The target is a DUF167 domain-containing protein.

Target sequence: MKSINVKVSHGKGGISEEEGFIRVHTMEPRENNRANIDVKRQISKYYQVPFTCIRIISGQRSKNKIVEIDL

Starting antibody Fv, numbered sequentially along its heavy (H:) and light (L:) chains: VH: EVQLQESGPSLVKPSQTLSLTCSVTGDSISNNAMSWIRKFPGNKLEYMGYIYYDGSTYYHPSLKSRISITRDTSKNQYYLQLNSVTTEDTATYYCARMGSNYWGQGTSVTVSS VL: DIVLTQSPATLSVTPGDSVSLSCRASQSILDQLHWYQQKSHESPRLLIKYAFDRVSGIPSRFSGSGSGTDFTLSINSVETEDFGMYFCQQAFIKALTFGGGTKLEIK

Predicted structure:
Amino acid sequence: MKSINVKVSHGKGGISEEEGFIRVHTMEPRENNRANIDVKRQISKYYQVPFTCIRIISGQRSKNKIVEIDL
Amino acid sequence: EVQLQESGPSLVKPSQTLSLTCSVTGDSISNNAMSWIRKFPGNKLEYMGYIYYDGSTYYHPSLKSRISITRDTSKNQYYLQLNSVTTEDTATYYCARMGSNYWGQGTSVTVSS
Amino acid sequence: DIVLTQSPATLSVTPGDSVSLSCRASQSILDQLHWYQQKSHESPRLLIKYAFDRVSGIPSRFSGSGSGTDFTLSINSVETEDFGMYFCQQAFIKALTFGGGTKLEIK
Repeated sequence: MKSINVKVSHGKGGISEEEGFIRVHTMEPRENNRANIDVKRQISKYYQVPFTCIRIISGQRSKNKIVEIDL
Repeated sequence: EVQLQESGPSLVKPSQTLSLTCSVTGDSISNNAMSWIRKFPGNKLEYMGYIYYDGSTYYHPSLKSRISITRDTSKNQYYLQLNSVTTEDTATYYCARMGSNYWGQGTSVTVSS
Repeated sequence: DIVLTQSPATLSVTPGDSVSLSCRASQSILDQLHWYQQKSHESPRLLIKYAFDRVSGIPSRFSGSGSGTDFTLSINSVETEDFGMYFCQQAFIKALTFGGGTKLEIK
């Protein structure tokens, strides 16, 4: 189990590792969990883990999130 | 170029332990999730388990009492042990980098008296 | 476990035909589905990742579609080199599973 700090930005650009957090860019709107699903999808691809291994444990409606990765 | 190669016995007796090695060249196994997959007679594929880049493992529930996946990062190798084999474990065994086109050639293992 | 049901079990075609292979998941897996090809005496070959994403080097006659529970691999104008087994595989939950496979064979 590993926790990471995630900052979400609107736009193209994918994932970048920054000091103390991971930035995820999404073009998806913040409605019906669309942005959150896309953020989880991108993180699961980046860490090469199954989708449900990525859980947003804090900040579901915020651009600043804490994400748990179940390794 | 990344290459994977399985090695180990082709014949194992029932109740013994099957031990296989996957040797990897061209990339570090510490950078990737690495897996063992087998194909049964009749063309059925089964994900047996995998080892993540931090050394943590996941085993398919049907095997978890009998399976062990370990690695030696200094040799760039990872290993499969399957205890208490039966004829139902007869299969072609593959090592593979998860979610990729990097697979070993496969090694045929027969479990027979 | 997520069960993937592939149909048909066998598909007999003539080179030049266009075909669709079905994979149905026992629950929604979003787009978390991969397609593999396996020819006789070869290791599986990844064709499509995440339902739609063709892997580099895979011919454009292969395409994937679907989401949720119903997924399709399409092969436009089958070539002789395409005959073999095709498997879907889910990447949604940790207990990764394969479908039972579809055999594509020459009529």

Every structure and every effect on binding described here is a computed prediction, not a measurement.

Predicted binding affinity following L:Leu96Tyr turns out far lower than that of the starting design, our incumbent. The leucine, in CDR-L3, only grazes target Pro50, and with tyrosine the antibody cannot be placed reliably on the target. So light a contact does not explain so large a loss.

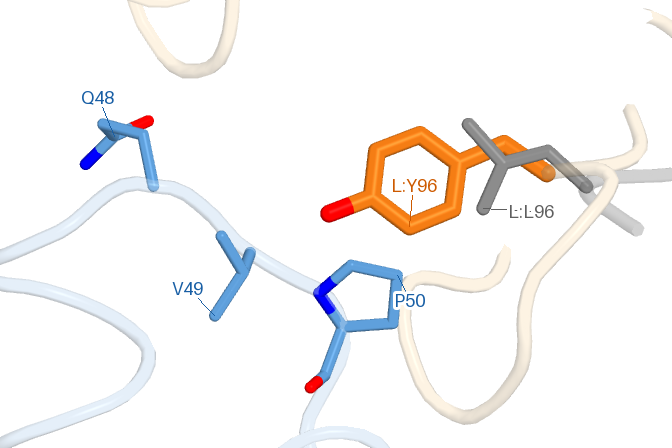
L:Leu96Tyr is shown near target Gln48, Val49 and Pro50, with the old side chain gray, the new one orange and the target's residues blue. These views use one predicted model apiece and draw its polar contacts as dashes; the text follows the consensus of the predictions, so the two can differ.

With H:Tyr50Phe, H:Tyr52Phe and H:Tyr53Phe, the binder is expected to bind about as tightly, so the incumbent stays. Each change removes a hydroxyl from CDR-H2. H:Phe50 still brushes target Pro50, and H:Phe52 keeps target Val49 and Leu71 while adding Pro50. H:Phe53 shifts to Val49, giving up both packing and a backbone hydrogen bond with target Tyr47. Elsewhere, L:Lys94 loses its salt bridge to target Asp70. Taken together, the hydroxyls appear dispensable.

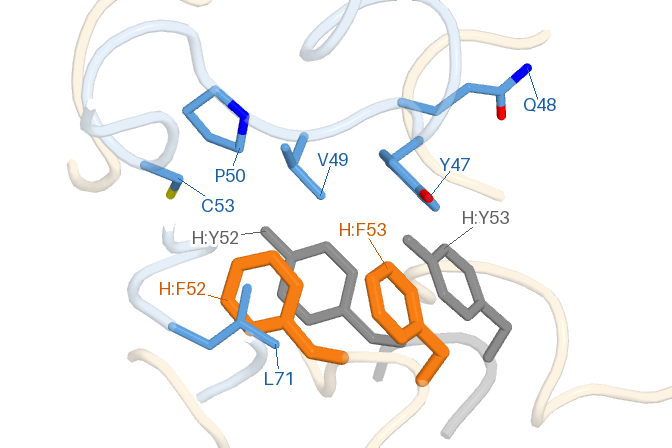
H:Tyr52Phe and H:Tyr53Phe are shown with target Tyr47, Gln48, Val49, Pro50, Cys53 and Leu71.

Against the target, the L:Asp53Gly variant is predicted to perform far worse than the incumbent. This CDR-L2 aspartate lies just within reach of target Lys45, and the glycine variant yields no dependable complex. Losing a negative charge near the lysine may matter, as may a looser loop, but the faint contact cannot settle the question.

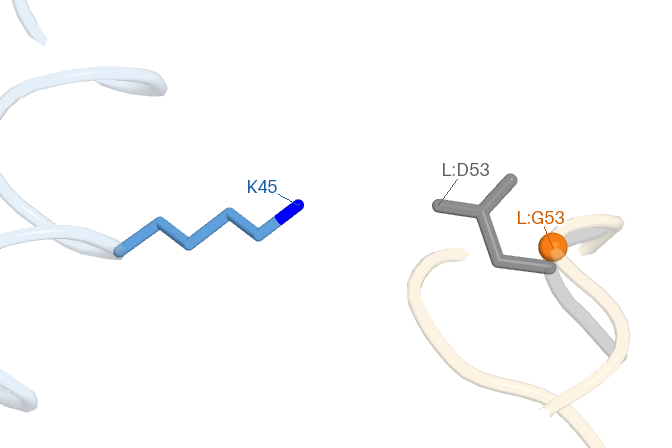
L:Asp53Gly is shown beside target Lys45.

Modelled affinity following L:Leu30Tyr turns out lower. In CDR-L1, leucine and tyrosine both rest against target Phe51, so the contacts offer no clear explanation. A compact aliphatic side chain may simply fit here better than a ring.

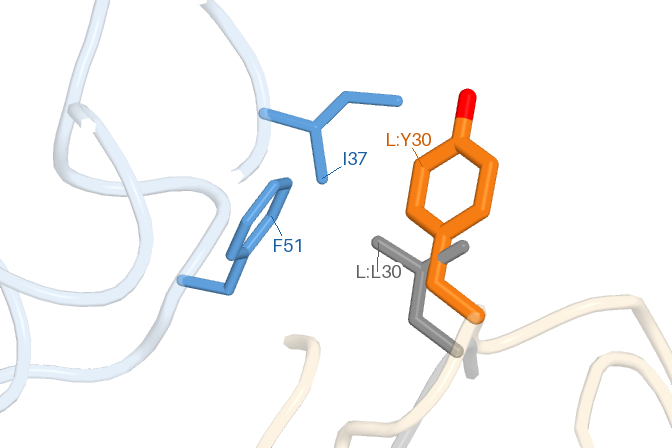
L:Leu30Tyr is shown with target Ile37 and Phe51.

With L:Ile93Asp, the binder is expected to bind more tightly, and this variant becomes the incumbent. Either side chain at this CDR-L3 position only skims target Pro50 and Thr52; the differences lie elsewhere. L:Leu30 reaches target Ile37, L:Asp31 gains a salt bridge to target Lys45, and the L:Lys94 backbone hydrogen-bonds to Thr52, while H:Tyr53 lets go of target Tyr47. The benefit therefore looks indirect, perhaps a small reseating that favors the light chain.

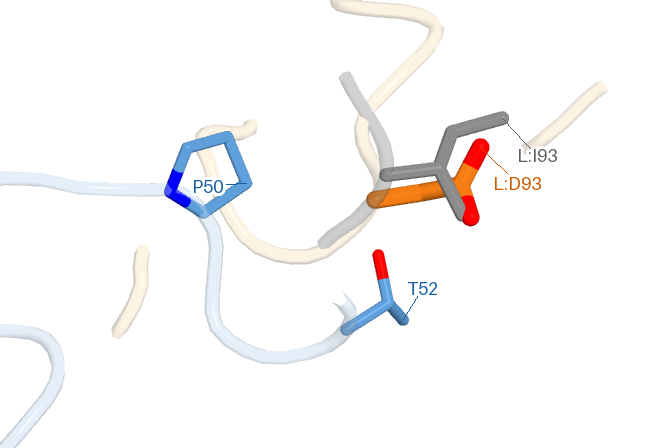
L:Ile93Asp is shown with target Pro50 and Thr52.

The variant combining H:Tyr53Leu, L:Ala91Ser and L:Phe92Tyr is predicted to perform better than the incumbent, and all three changes carry forward. H:53 has no lasting target contact before or after. L:Ser91 makes a backbone-to-backbone hydrogen bond with target Phe51, which the incumbent's alanine only brushes. L:Tyr92 keeps the phenylalanine's packing and backbone pairing with target Phe51 and Thr52, and adds a hydrogen bond from its backbone to Thr52. L:Lys94 also reaches target Leu71. CDR-L3 seems better seated, though this variant cannot tell us which change is responsible.

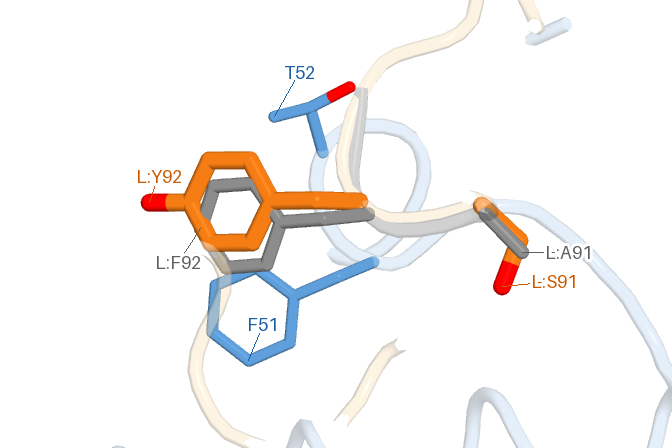
L:Phe92Tyr and L:Ala91Ser are shown with target Phe51 and Thr52.

Computed affinity following the reversion L:Ser91Ala turns out essentially unchanged, and the incumbent keeps its serine. Alanine makes the same backbone hydrogen bond with target Phe51, a bond that needs no side-chain hydroxyl. The preceding gain thus probably comes from H:Tyr53Leu, L:Phe92Tyr or the two together.

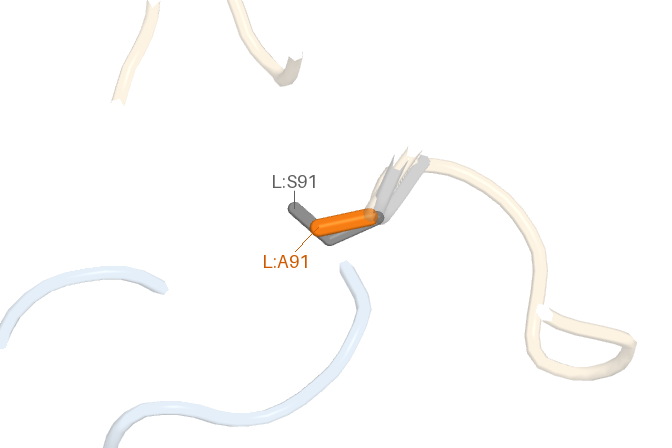
L:Ser91Ala is shown, with no target residue near enough to be drawn.

With L:Tyr50Ser, the binder is expected to bind much less tightly. The CDR-L2 tyrosine lies against Lys45 on a target helix, whereas serine hardly reaches it, and L:Gln32 also loses its contact with target Phe51. Remember that lysine has a long hydrocarbon stem beneath its charge. An aromatic ring offers that stem a broad surface, which serine cannot supply.

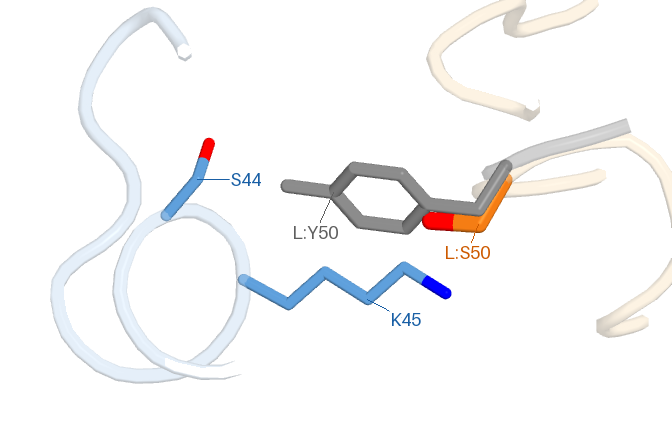
L:Tyr50Ser is shown with target Ser44 and Lys45.

Against the target, the L:Leu30Glu variant is predicted to fare far worse than the incumbent. The leucine touches target Ile37 and Phe51, and with glutamate no trustworthy binding arrangement emerges. A likely reason is that a carboxylate between these nonpolar residues would shed water without finding a partner for its charge.

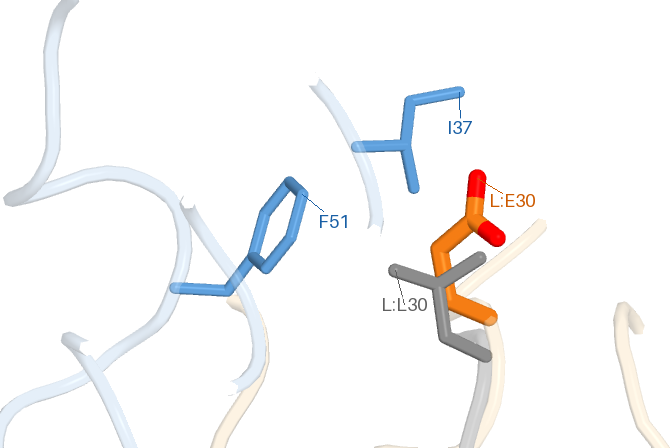
L:Leu30Glu is shown with target Ile37 and Phe51.

Predicted affinity following L:Tyr50Gln turns out much lower. Glutamine keeps contact with target Lys45 and even adds a hydrogen bond to the backbone of target Arg41. However, L:Leu30 loses target Ile37, and L:Lys94 loses hydrogen bonds with target Thr52 and the Asp70 backbone. A new hydrogen bond is no guarantee of improvement: the ring may help position the whole light chain in a way a flexible amide does not.

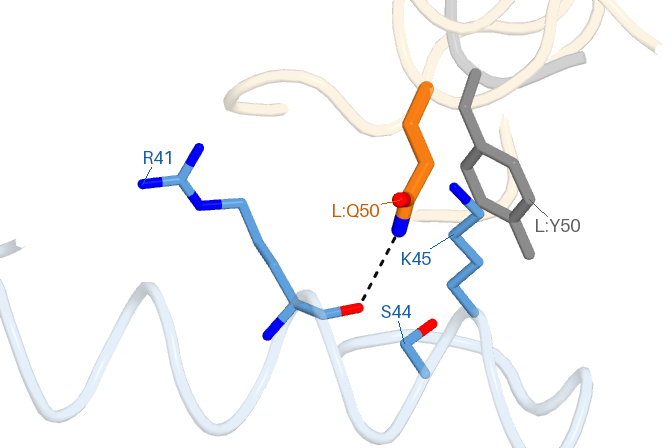
L:Tyr50Gln is shown with target Arg41, Ser44 and Lys45.

With L:Tyr50His, L:Tyr92Arg and L:Asp93Glu, the binder is expected to bind far less tightly. In the incumbent, these positions supply the packing against target Lys45, the hold on Phe51 and Thr52, and a light touch on Pro50 and Thr52, respectively. The variant has no reliably modelled complex. Replacing both tyrosines is a plausible cause, but we cannot divide the blame among the changes.

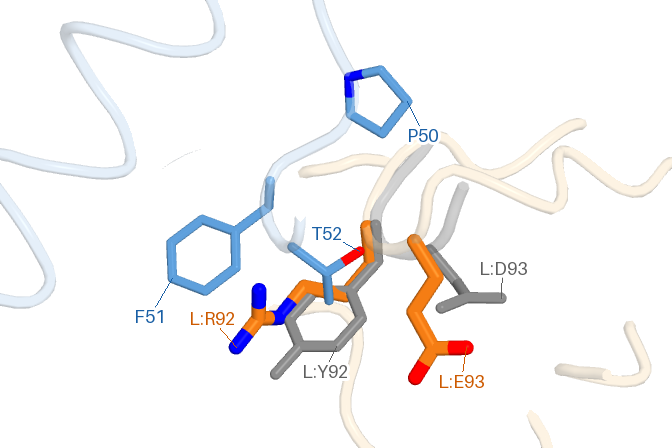
L:Tyr92Arg and L:Asp93Glu are overlaid on the earlier design's pose, with target Pro50, Phe51 and Thr52.

The L:Tyr92Asn variant is predicted to perform far worse than the incumbent. Tyrosine nestles against target Phe51 and Thr52 while its backbone hydrogen-bonds to them; with asparagine, the antibody's placement becomes uncertain. Asparagine has the same backbone groups, so we infer that the ring is needed to support those bonds.

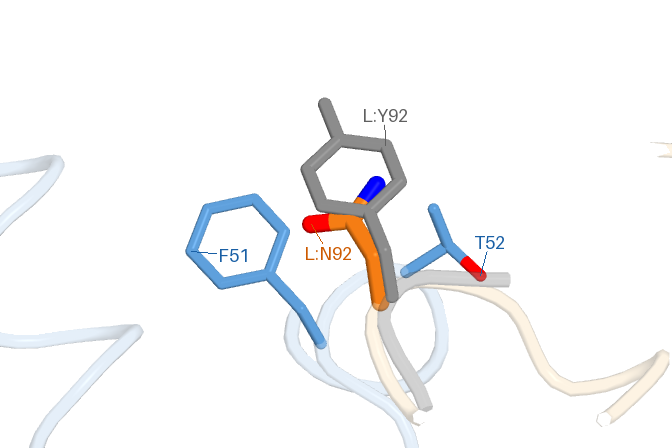
L:Tyr92Asn is overlaid on the earlier design's pose, with target Phe51 and Thr52.

Modelled affinity following H:Tyr52Gln, L:Leu30Phe and L:Gln32Pro turns out far lower. H:Gln52 keeps target Leu71 but trades Val49 and a hydrogen bond to the Tyr47 backbone for one to Asp70. L:Phe30 still meets target Ile37 and Phe51, whereas L:Pro32 loses the glutamine's contact with Phe51. L:Asp31 also loses packing against target Arg41, and L:Lys94 slips from Leu71 and the Asp70 backbone. Proline may distort CDR-L1, although any of the three changes could contribute.

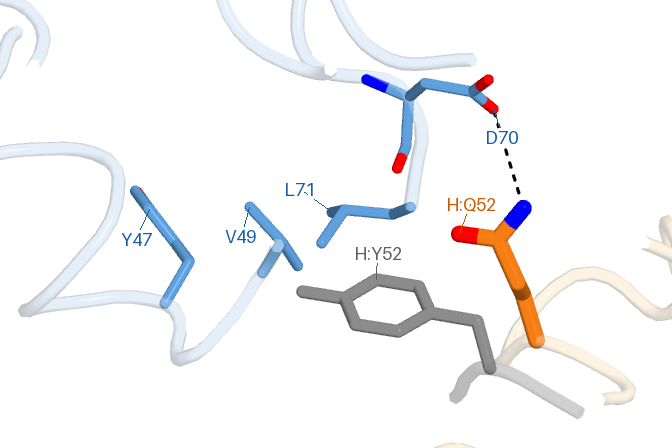
H:Tyr52Gln is shown with target Tyr47, Val49, Asp70 and Leu71.

With L:Gln32Phe, the binder is expected to bind more tightly, giving a new incumbent. Where this CDR-L1 glutamine rests only on target Phe51, phenylalanine also lies against Arg41, Ser44 and Lys45. The ring appears to fill the space between the helical face and Phe51, where long basic side chains and an aromatic neighbor offer suitable surfaces. That evidently outweighs the packing lost between L:Leu30 and target Ile37, L:Asp31 and Arg41, and L:Lys94 and Leu71.

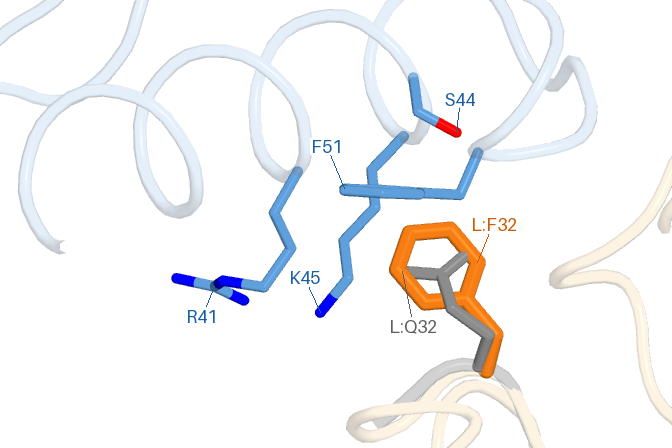
L:Gln32Phe is shown with target Arg41, Ser44, Lys45 and Phe51.

The variant carrying H:Ser30Ala, H:Met34Trp and L:Leu96Tyr is predicted to perform on par with the incumbent, which stays. Neither CDR-H1 position engages the target before or after. L:Tyr96 sits more fully against target Pro50 than leucine does, but L:Ser91 loses its backbone bond to Phe51, and L:Lys94 loses its Thr52 hydrogen bond and Asp70 salt bridge. Notice that L:Leu96Tyr alone is very costly in the starting design. Its effect seems to depend on the surrounding sequence.

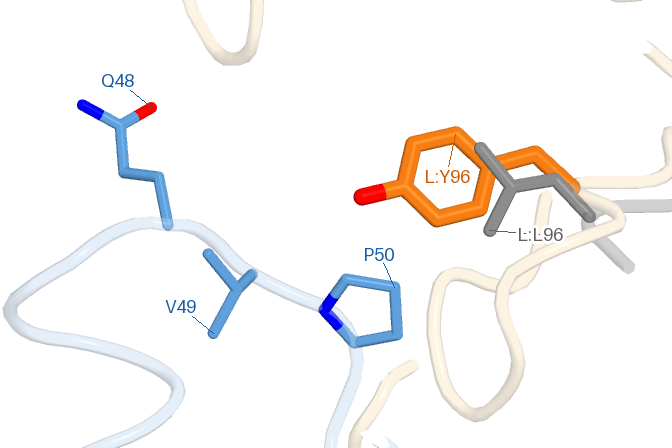
L:Leu96Tyr is shown with target Gln48, Val49 and Pro50.

Computed affinity following H:Ala33Asn turns out about the same, and the change is not kept. This CDR-H1 alanine has no persistent contact in the incumbent, and asparagine merely brushes target Tyr47 and Gln48. Such a marginal approach apparently adds little.

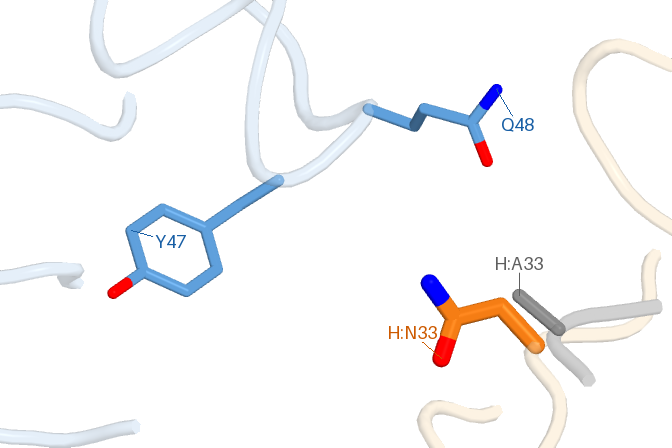
H:Ala33Asn is shown with target Tyr47 and Gln48.

With H:Tyr52Phe, H:Gly99Ser and L:Tyr50Leu, the binder is expected to bind less tightly. H:Phe52 retains target Val49 and Leu71, H:99 in CDR-H3 stays clear of the target, and L:Leu50 still meets target Lys45. H:Met98 gains contact with target Pro50, and the Lys45 salt bridge passes from L:Asp31 to L:Asp53. Meanwhile L:Phe32 loses Lys45, and L:Lys94 loses its bond to the target's Asp70 backbone. Given the other results at L:50, leucine is the natural suspect, though it is not tested alone.

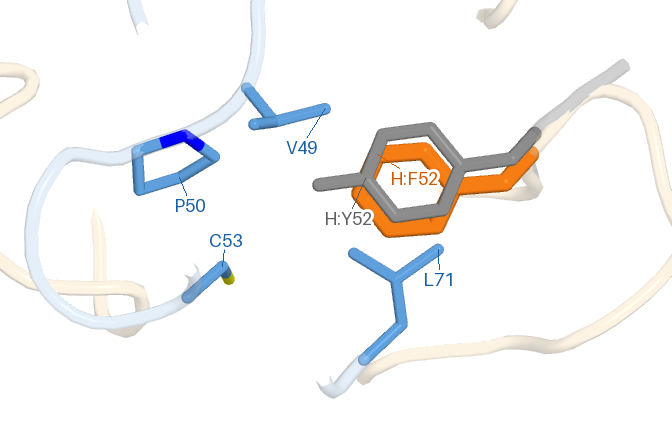
H:Tyr52Phe is shown with target Val49, Pro50, Cys53 and Leu71.

The best design overall is the incumbent established by L:Gln32Phe, which also carries L:Ile93Asp, H:Tyr53Leu, L:Ala91Ser and L:Phe92Tyr. It is predicted to bind far better than the starting design, and its interface is modelled with confidence.

Its sequence is: VH: EVQLQESGPSLVKPSQTLSLTCSVTGDSISNNAMSWIRKFPGNKLEYMGYIYLDGSTYYHPSLKSRISITRDTSKNQYYLQLNSVTTEDTATYYCARMGSNYWGQGTSVTVSS VL: DIVLTQSPATLSVTPGDSVSLSCRASQSILDFLHWYQQKSHESPRLLIKYAFDRVSGIPSRFSGSGSGTDFTLSINSVETEDFGMYFCQQSYDKALTFGGGTKLEIK

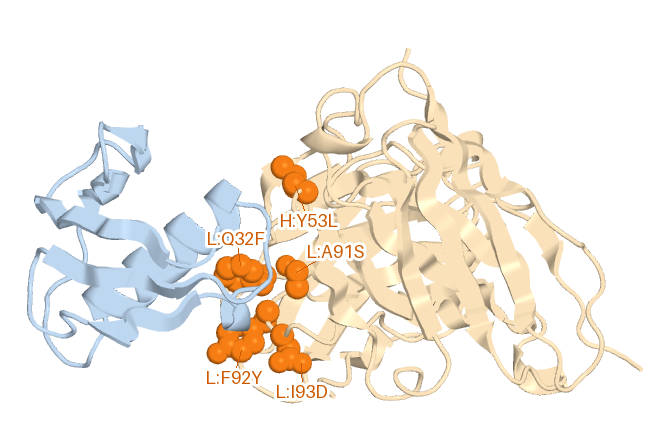
The whole final complex shows the target in pale blue, the binder in pale orange and the side chains that differ from the start as orange spheres.

What does this target want from a binder? The predictions favor an interface carried mainly by the light chain and centered on target Phe51 and Thr52. They favor an aromatic residue at L:92, backbone hydrogen bonds from a small L:91 and from L:92, and leucine at L:30 beside Phe51. Along the helical face of target Arg41, Ser44 and Lys45, they favor phenylalanine at L:32 and tyrosine at L:50.

Around this core, the favored charges complement the target's: L:Asp31 pairs with Arg41 and Lys45, L:Asp53 sits near Lys45, and L:Lys94 pairs with Asp70 while resting on Cys53. Aspartate is preferred to isoleucine at L:93, apparently indirectly. The heavy chain contributes a ring at H:52 against target Val49 and Leu71, where phenylalanine seems able to stand in for tyrosine.

The predictions argue against replacing the ring at L:50 or L:92 with a smaller polar side chain, putting glutamate or tyrosine at L:30, or reducing L:Asp53 to glycine, and they make tyrosine at L:96 a risk. Above all, they favor aromatic packing around target Phe51 and Lys45, which an extra hydrogen bond does not readily replace.